# Side-chain replacements in a minibinder against a Pseudonocardia dioxygenase

The chosen site on phytanoyl-CoA dioxygenase from Pseudonocardia posed a mixed chemical problem. Much of it consists of loops rich in glycine, alanine and proline, which offer exposed backbone and small nonpolar surfaces, while arginines, aspartates and histidines lie among them. A partner had to accommodate both kinds of surface.

Target sequence: MTTLDTDGYVVLDGLLDADLLDAVRAAMADALDRDGPRGPGGTLHVDDLRGPAVEAVWTAPRLVAAVEHVLGPDPVRGALHVRAPQPGFGAQALHADFAGPPPPEPQVAVAIVALVDVAEDGGATRLVPGTHRWRRTAPGDTVDRTWPGEVRVALSAGSAVVLDGHLWHSGTRNRSDRRRDALQVTFRRRG

The starting design was a 64-residue minibinder that presented two helices and their connecting loop.

Starting sequence: MISRRFALWFRVDVLGGINKKLLRIQDEYSGEDEEDRRMYRYYSRILERVKAFIVRFYERYLDR

Computed backbone of the complex, before any changes:
């Protein structure tokens, strides 16, 4: 967890084993069958995944340990959904998931869990290490612009990156030929 | 008089929720063409107004 303190993120290789990864993909497919896709534009959003695989993600020991390191004990569950940019889409400006100056205690943590292999140019999350400790607003005019010191986090399917929610980060444009399916899992500080 | 706990909840849940919804709307304009870039900038300006309000709310009720 030293990386979480200094850099504001940690990579959890193989957070989902093969069986859980398959089950999460099935839960995504079920949600699409039930509710259809949201946002017919270039980035697909899938909400309201259901079933025991969802609970297994929320309670995954390595995820919970990383989140508790950032937020303290017994964090509150926020949202869990899929964000899946199509080829050519997905770019965002750098932002933090807590707008405005952070209070002394971090209030939000986010995990991005790859459901497919995500190469650096395949819509990987980018982040600027250490910025979670800055008391500054992320620069707004940064869509498709490389920021000094940014890192793009490639992930194998089932791996995750866990962010302090105050860290400057964004999605990047998916320049691969496949949709980039990933869970976004948000936790909030209790109390 | 607003308690610190209510102010933090309002900041995180209410204002943060509005911010997240705007980011999701903005995400529909993530293509490279000029219409998408124009709409993305439009929602960025709205997001800046929301962020400015959150900063003022934080300074008034949470940074004390």
């Amino acid at each position: 967890m030293t990386t979480l303190d200094t850099d504001g993120y940690v990579v959890l290789d193989g957070l989902l084993d093969a069986d859980l990864l398959d089950a999460v993909r099935a839960a995504m497919a079920d949600a699409l069958d039930r509710d259809g896709p949201r946002g017919p534009g270039g980035t697909l959003h899938v909400d309201d995944l259901r079933g025991p695989a969802v609970e297994a993600v929320w309670t995954a020991p390595r995820l919970v340990a990383a989140v508790e390191h950032v937020l303290g004990p017994d964090p509150v569950r926020g949202a869990l959904h899929v964000r899946a940019p199509q080829p050519g889409f997905g770019a965002q400006a750098l932002h933090a998931d807590f707008a405005g100056p952070p209070p002394p205690e971090p209030q939000v943590a986010v995990a991005i869990v790859a459901l497919v292999d995500v190469a650096e140019d395949g819509g990987a999350t980018r982040l600027v290490p250490g910025t979670h400790r800055w008391r500054r607003t992320a620069p707004g005019d940064t869509v498709d612009r490389t920021w000094p010191g940014e890192v793009r986090v490639a992930l194998s399917a089932g791996s995750a990156v866990v962010l302090d929610g105050h860290l400057w980060h964004s999605g990047t444009r998916n320049r691969s030929d496949r949709r980039r399916d990933a869970l976004q899992v948000t936790f909030r500080r209790r109390g | 008089m607003i308690s610190r706990r209510f102010a933090l909840w309002f900041r995180v849940d209410v204002l943060g929720g509005i911010n997240k919804k705007l980011l999701r709307i903005q995400d529909e304009y993530s293509g490279e063409d000029e219409e998408d870039r124009r709409m993305y900038r439009y929602y960025s300006r709205i997001l800046e107004r929301v962020k400015a309000f959150i900063v003022r709310f934080y300074e008034r009720y949470l940074d004390r």

All structures and binding outcomes described here were computed, not measured. Each variant was built on, and compared with, the baseline, meaning the best design up to that point. Replacements always refer to the binder.

## 1. R11F+E32Q

The R11F+E32Q variant showed poorer predicted binding. In the first helix, R11 had rested against target F98 and hydrogen-bonded to the backbone of target A99. In the loop, E32 had formed salt bridges with target R173 and R175. The variant could not be placed reliably, so the loss of these polar links was only a possible cause.

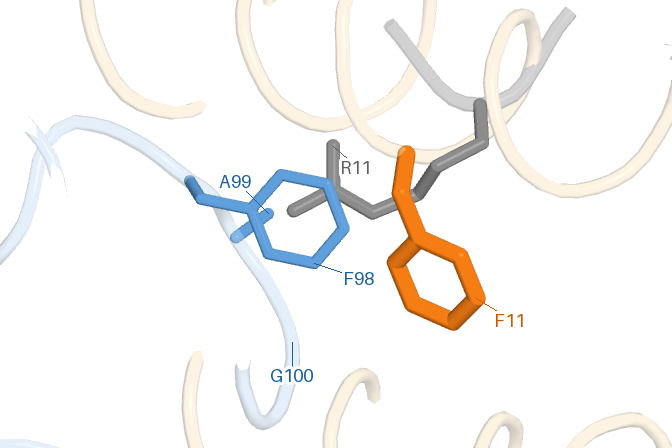
R11F near target F98, A99 and G100, with the old side chain in gray, the new one in orange and target residues in blue. Here and below, any dashes link polar atoms that lie close in one sampled model; a bond that most other predictions lack is treated as absent in the text.

## 2. S30A+G31R

The binder bearing S30A+G31R was predicted to engage the target less tightly than the baseline. Loop residue S30 had hydrogen-bonded to the backbone of target G90, while G31 had only grazed the target. No dependable pose emerged. Removing a hydroxyl, or introducing a bulky cation near target R173, could have disturbed the loop.

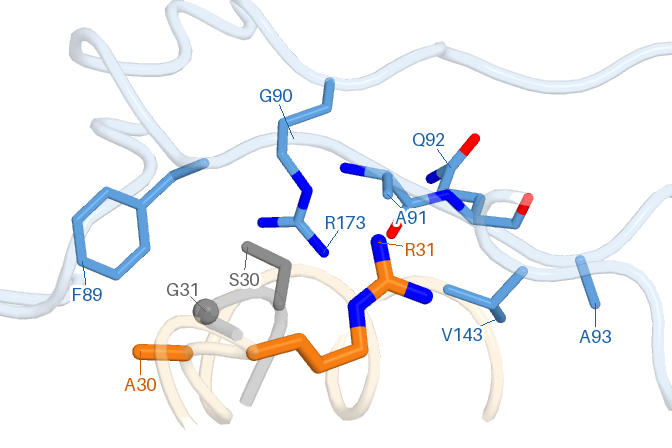
S30A+G31R, laid onto the earlier design's pose, near target F89, G90, A91 and R173.

## 3. V12L

The V12L variant was a stronger predicted binder and became the baseline. Valine in the first helix had lain against target R188, whereas leucine reached target F98 and Q107. Binder L8 also met F98, and binder L23 and Q26 met target Q92, although binder Y40 lost its hydrogen bond to the backbone of target A93. The longer aliphatic chain probably fitted better beside the aromatic ring.

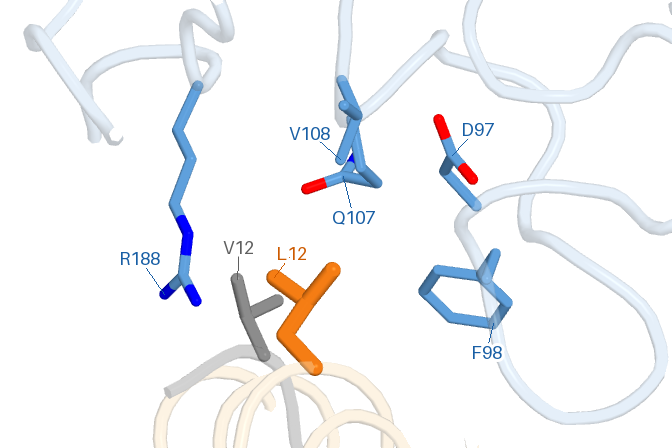
V12L among target F98, Q107 and R188.

## 4. L15R+L23S+D27T+S30T

L15R+L23S+D27T+S30T was a large loss for predicted binding. In the first helix, L15 had covered target A99, and L23 target Q92 and H95. D27 had hydrogen-bonded to target H45 and paired with target R83, while S30 had made a backbone hydrogen bond to target R173. The variant had no credible pose, and the loss of nonpolar cover could not be separated from that of the carboxylate.

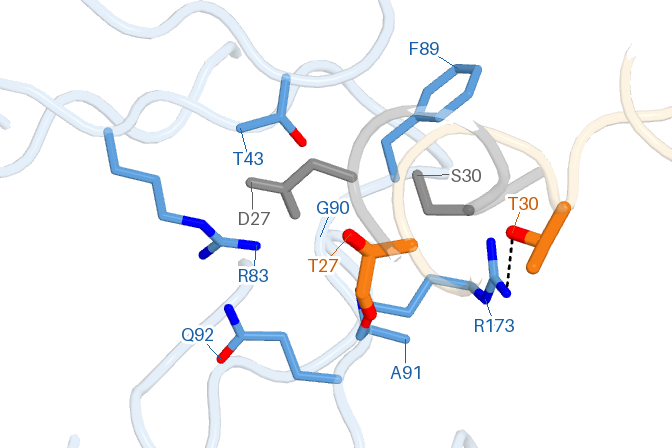
D27T+S30T near target T43, R83, G90, Q92 and R173.

## 5. N19Y+E28Y+K51Q+V55F

The N19Y+E28Y+K51Q+V55F variant showed better predicted binding and became the baseline. In the first helix, Y19 packed on target A99, which asparagine had only brushed, and hydrogen-bonded to the backbone of target A96. Y28 extended the glutamate's contact with target P40 to G39 and H45.

In the second helix, neither K51 nor V55 had held a steady contact. Q51 touched the target lightly, but F55 settled on target G100 and P101. The pose shifted, giving binder S30 a hydrogen bond to target T43 and costing binder L8 its packing. Aromatic rings plausibly suited these glycine and proline surfaces, though no single replacement could be credited.

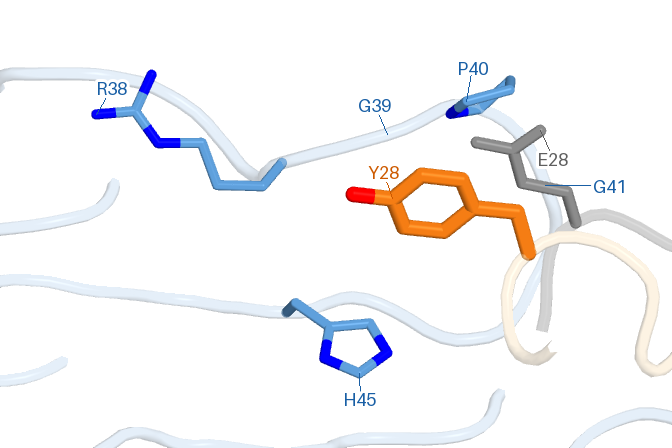
E28Y beside target R38, G39, P40 and H45.

## 6. R11L+L12E+Y19F+K20N

The binder bearing R11L+L12E+Y19F+K20N engaged the target less tightly in the prediction. Positions 11 and 12 still met target F98, but E12 placed a carboxylate against that nonpolar ring. F19 retained target A99 yet lacked the hydroxyl that had bonded to the backbone of target A96. Either change might have been costly, whereas position 20 had little contact to lose.

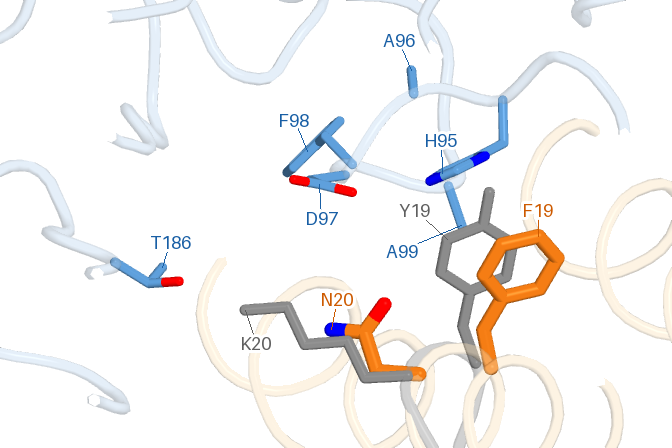
Y19F+K20N near target A96, D97, F98 and A99.

## 7. L23K+E32Q+I54F+F55I

The L23K+E32Q+I54F+F55I variant was a far weaker predicted binder. K23 and F54 kept their predecessors' contacts with target H95 and A99, respectively. Q32 stayed on target R173 but lost the salt bridge to target R175, and I55 kept target P101 without G100. Binder Y19 also lost its hydrogen bond, and binder Y58 left P101, suggesting loosening at several points.

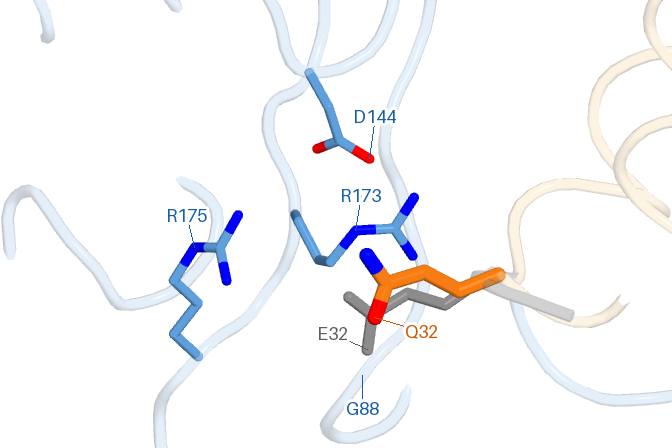
E32Q near target D144, R173 and R175.

## 8. S30A

S30A alone was a large loss for predicted binding. Serine had hydrogen-bonded to target T43, to the backbone of target G90 and, through its own backbone, to G90 and target R173. Alanine made none of these bonds and merely skimmed target A91 and R173, while binder D27 stopped packing on target H45. The small hydroxyl therefore appeared to hold the whole loop in position.

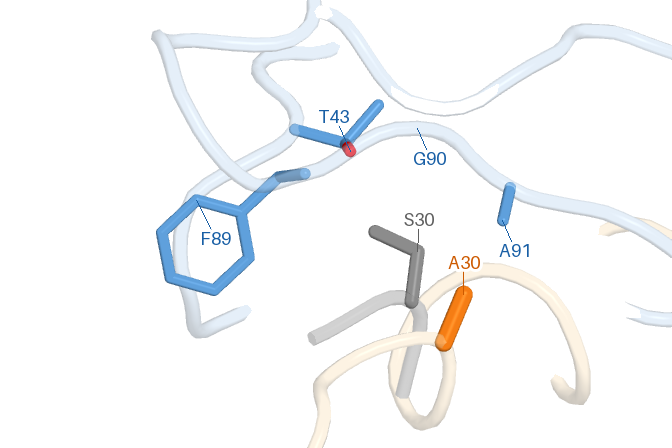
S30A near target T43, G90 and A91.

## 9. R11L+L23I

The R11L+L23I variant showed better predicted binding and became the baseline. Position 11 still lay on target F98 and position 23 on target H95, so the direct contacts did not explain the gain. Elsewhere, binder L8 reached target Q107, binder L12 target R188, and binder F55 target R135. Shedding a positive charge on an arginine-rich site may have helped, as may a subtle reseating of the helix.

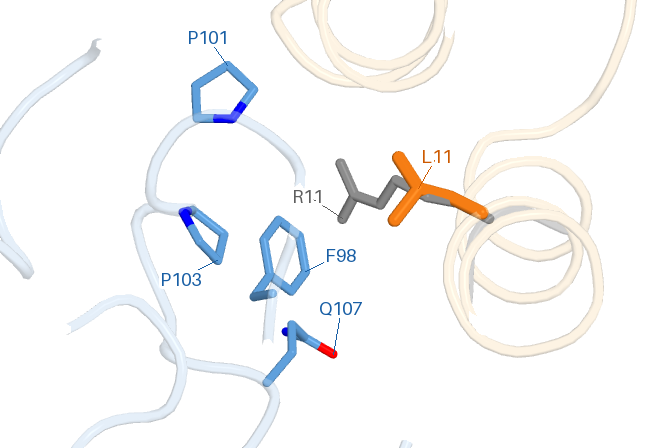
R11L near target F98, P101, P103 and Q107.

## 10. R5F+S30Y+F55K+Y58F

The binder bearing R5F+S30Y+F55K+Y58F was predicted to engage the target far less tightly. R5 had been peripheral, but F55 had covered target G100, P101, R135 and R136, and Y58 target F98, P101 and P103. No trustworthy pose was obtained. Tyrosine was probably too large for the serine's hydrogen-bonded niche, and K55 would have brought a cation toward the target's arginines.

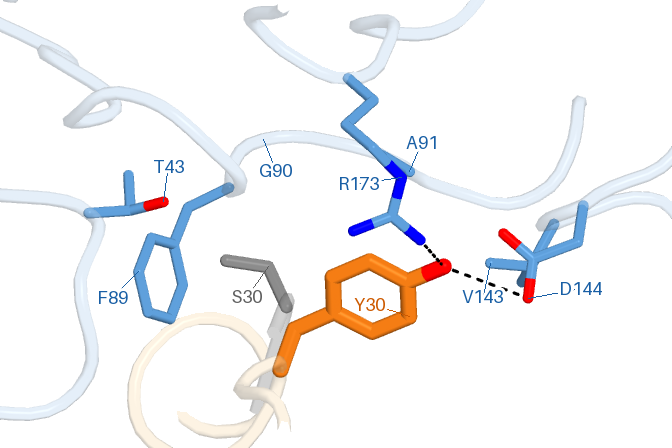
S30Y near target T43, G90, A91 and R173.

## 11. Y19M+D27S+Q51L+F55Y

The Y19M+D27S+Q51L+F55Y variant was a much weaker binder by prediction. M19 kept target A99 but lost the bond to target A96. S27 retained target Q92 while giving up H45 and the salt bridge with R83. L51 withdrew from target A99, and Y55 exchanged target R135 and R136 for packing and a hydrogen bond at T137. That new bond apparently did not offset the polar links lost along the first helix.

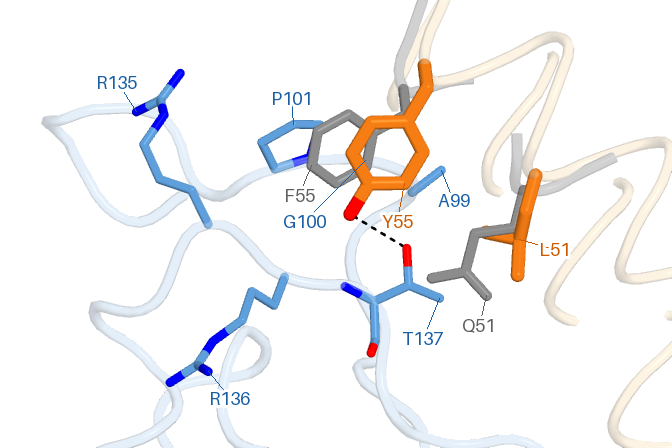
F55Y+Q51L near target A99, G100, P101, R135 and T137.

## 12. Q51T+F55M

Q51T+F55M was a loss for predicted binding. The shorter T51 kept target T137 but no longer reached A99. M55 stayed on target G100 and P101 and met T137, but left R135 and R136. Binder L12 and Y58 also lost target R188 and F98, respectively. A flexible methionine may have covered this patch less well than a flat ring.

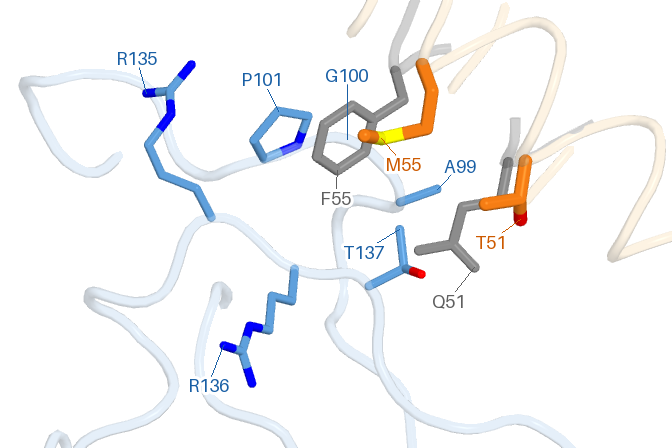
F55M+Q51T near target A99, P101, R135, R136 and T137.

## 13. D27Y+E32F+F55I+E59S

The D27Y+E32F+F55I+E59S variant showed much poorer predicted binding, and its placement was uncertain. Aromatic rings replaced the carboxylates that had paired with target R83 and R175, while the ring over target P101 was removed. E59 had scarcely met target R135. Lost charge pairing and crowding at position 27 were plausible causes.

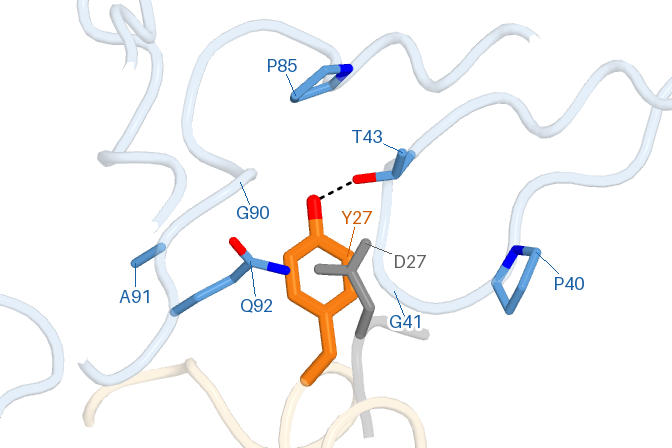
D27Y near target P40, T43, G90 and Q92.

## 14. L12V+Y28K+F55I+Y58D

The binder bearing L12V+Y28K+F55I+Y58D engaged the target far less tightly in the model. V12 kept target F98 and Q107 but lost R188, and K28 kept target G39 and P40 but lost R38 and H45. I55 and D58 made only glancing contact around target P101. Binder Y19 and S30 also lost hydrogen bonds to the target backbone. The decline was consistent with uncovering both proline-containing loops.

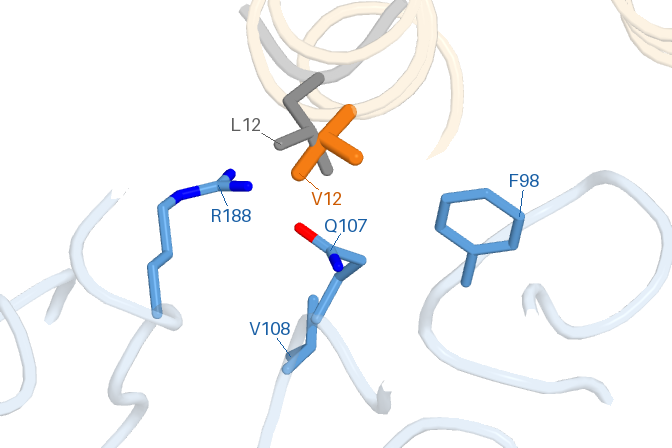
L12V among target F98, Q107 and R188.

## 15. R24W+Y58W

The R24W+Y58W variant was a weaker predicted binder. In the first helix, W24 still lay against target H45, but lacked the arginine's hydrogen bond to it and salt bridge with target D47. W58 reached the same target residues as tyrosine, and binder L12 lost target R188. The missing polar interactions at position 24 offered the simplest explanation, although this was not tested alone.

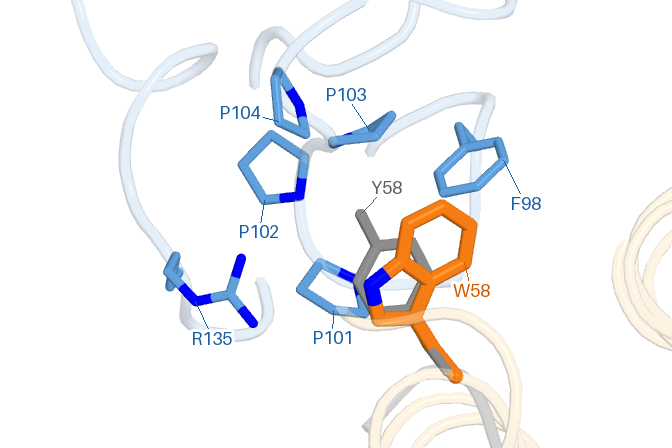
Y58W beside target F98, P101 and P103.

## 16. D13N+Y40W

D13N+Y40W was a predicted loss for binding. N13 reduced the first helix's salt bridge with target R188 to a hydrogen bond. In the second helix, W40 kept target V143 but lost Q92 and the tyrosine's bond to the A93 backbone. Binder L12 left R188, and binder S30 lost its main-chain bond with target G90. Both replacements looked conservative, yet each removed a specific polar feature.

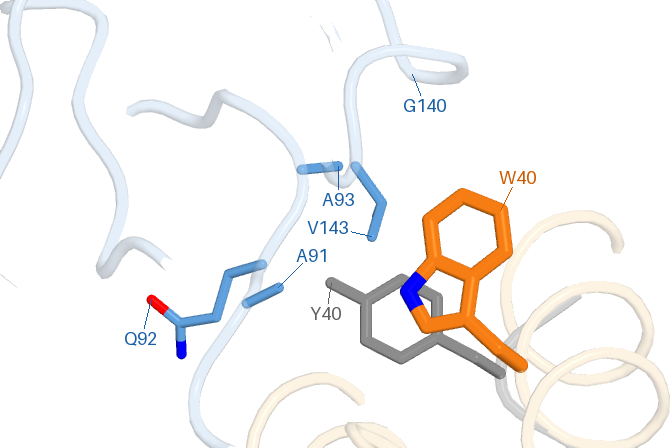
Y40W near target Q92, A93 and V143.

## 17. R24M+Y28V+E32K+F55I

The R24M+Y28V+E32K+F55I variant showed far poorer predicted binding, with no reliable pose. It removed the cation paired with target D47 and the rings over target P40 and P101, and reversed the charge facing target R175. Repulsion and reduced packing may both have contributed.

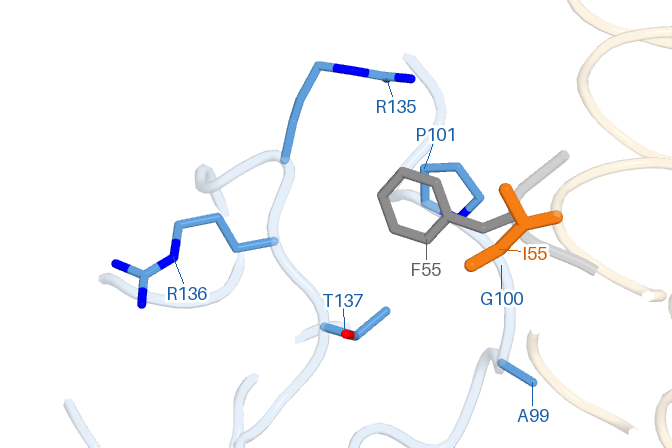
F55I near target G100, P101, R135 and R136.

## What the target wanted from a binder

The best design was variant 9, which carried R11L+V12L+N19Y+L23I+E28Y+K51Q+V55F. It had a confidently modelled interface and was predicted to bind far better than the starting design.

Final sequence: MISRRFALWFLLDVLGGIYKKLIRIQDYYSGEDEEDRRMYRYYSRILERVQAFIFRFYERYLDR

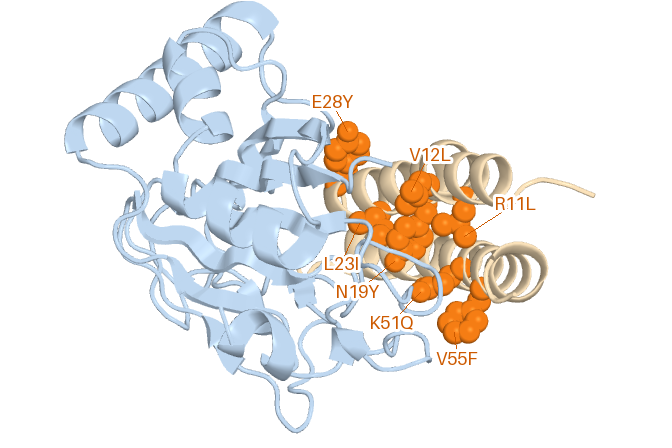
The final complex, with the target in pale blue, the binder in pale orange and side chains differing from the start as orange spheres.

The predictions favored a polar core flanked by nonpolar packing. The clearest single-residue evidence supported binder S30, bonded to target T43 and G90, and binder L12, beside target F98 and Q107.

The remaining preferences were inferred from combined replacements. They favored acidic side chains at binder positions 13, 27 and 32, opposite target R188, R83 and R175, and arginine at 24, opposite target D47. Tyrosines at 19 and 40 supplied hydroxyls to the target backbone. Aromatic rings at 28, 55 and 58 covered the loops around target P40 and P101, with phenylalanine preferred at 55. Aliphatic residues suited positions 11 and 23, and glutamine at 51 spanned target A99 and T137.

The changes to avoid, on these predictions, were replacing S30, neutralizing or reversing the paired charges, removing the hydroxyls at 19 and 40, and exchanging the loop-covering rings for smaller or charged side chains.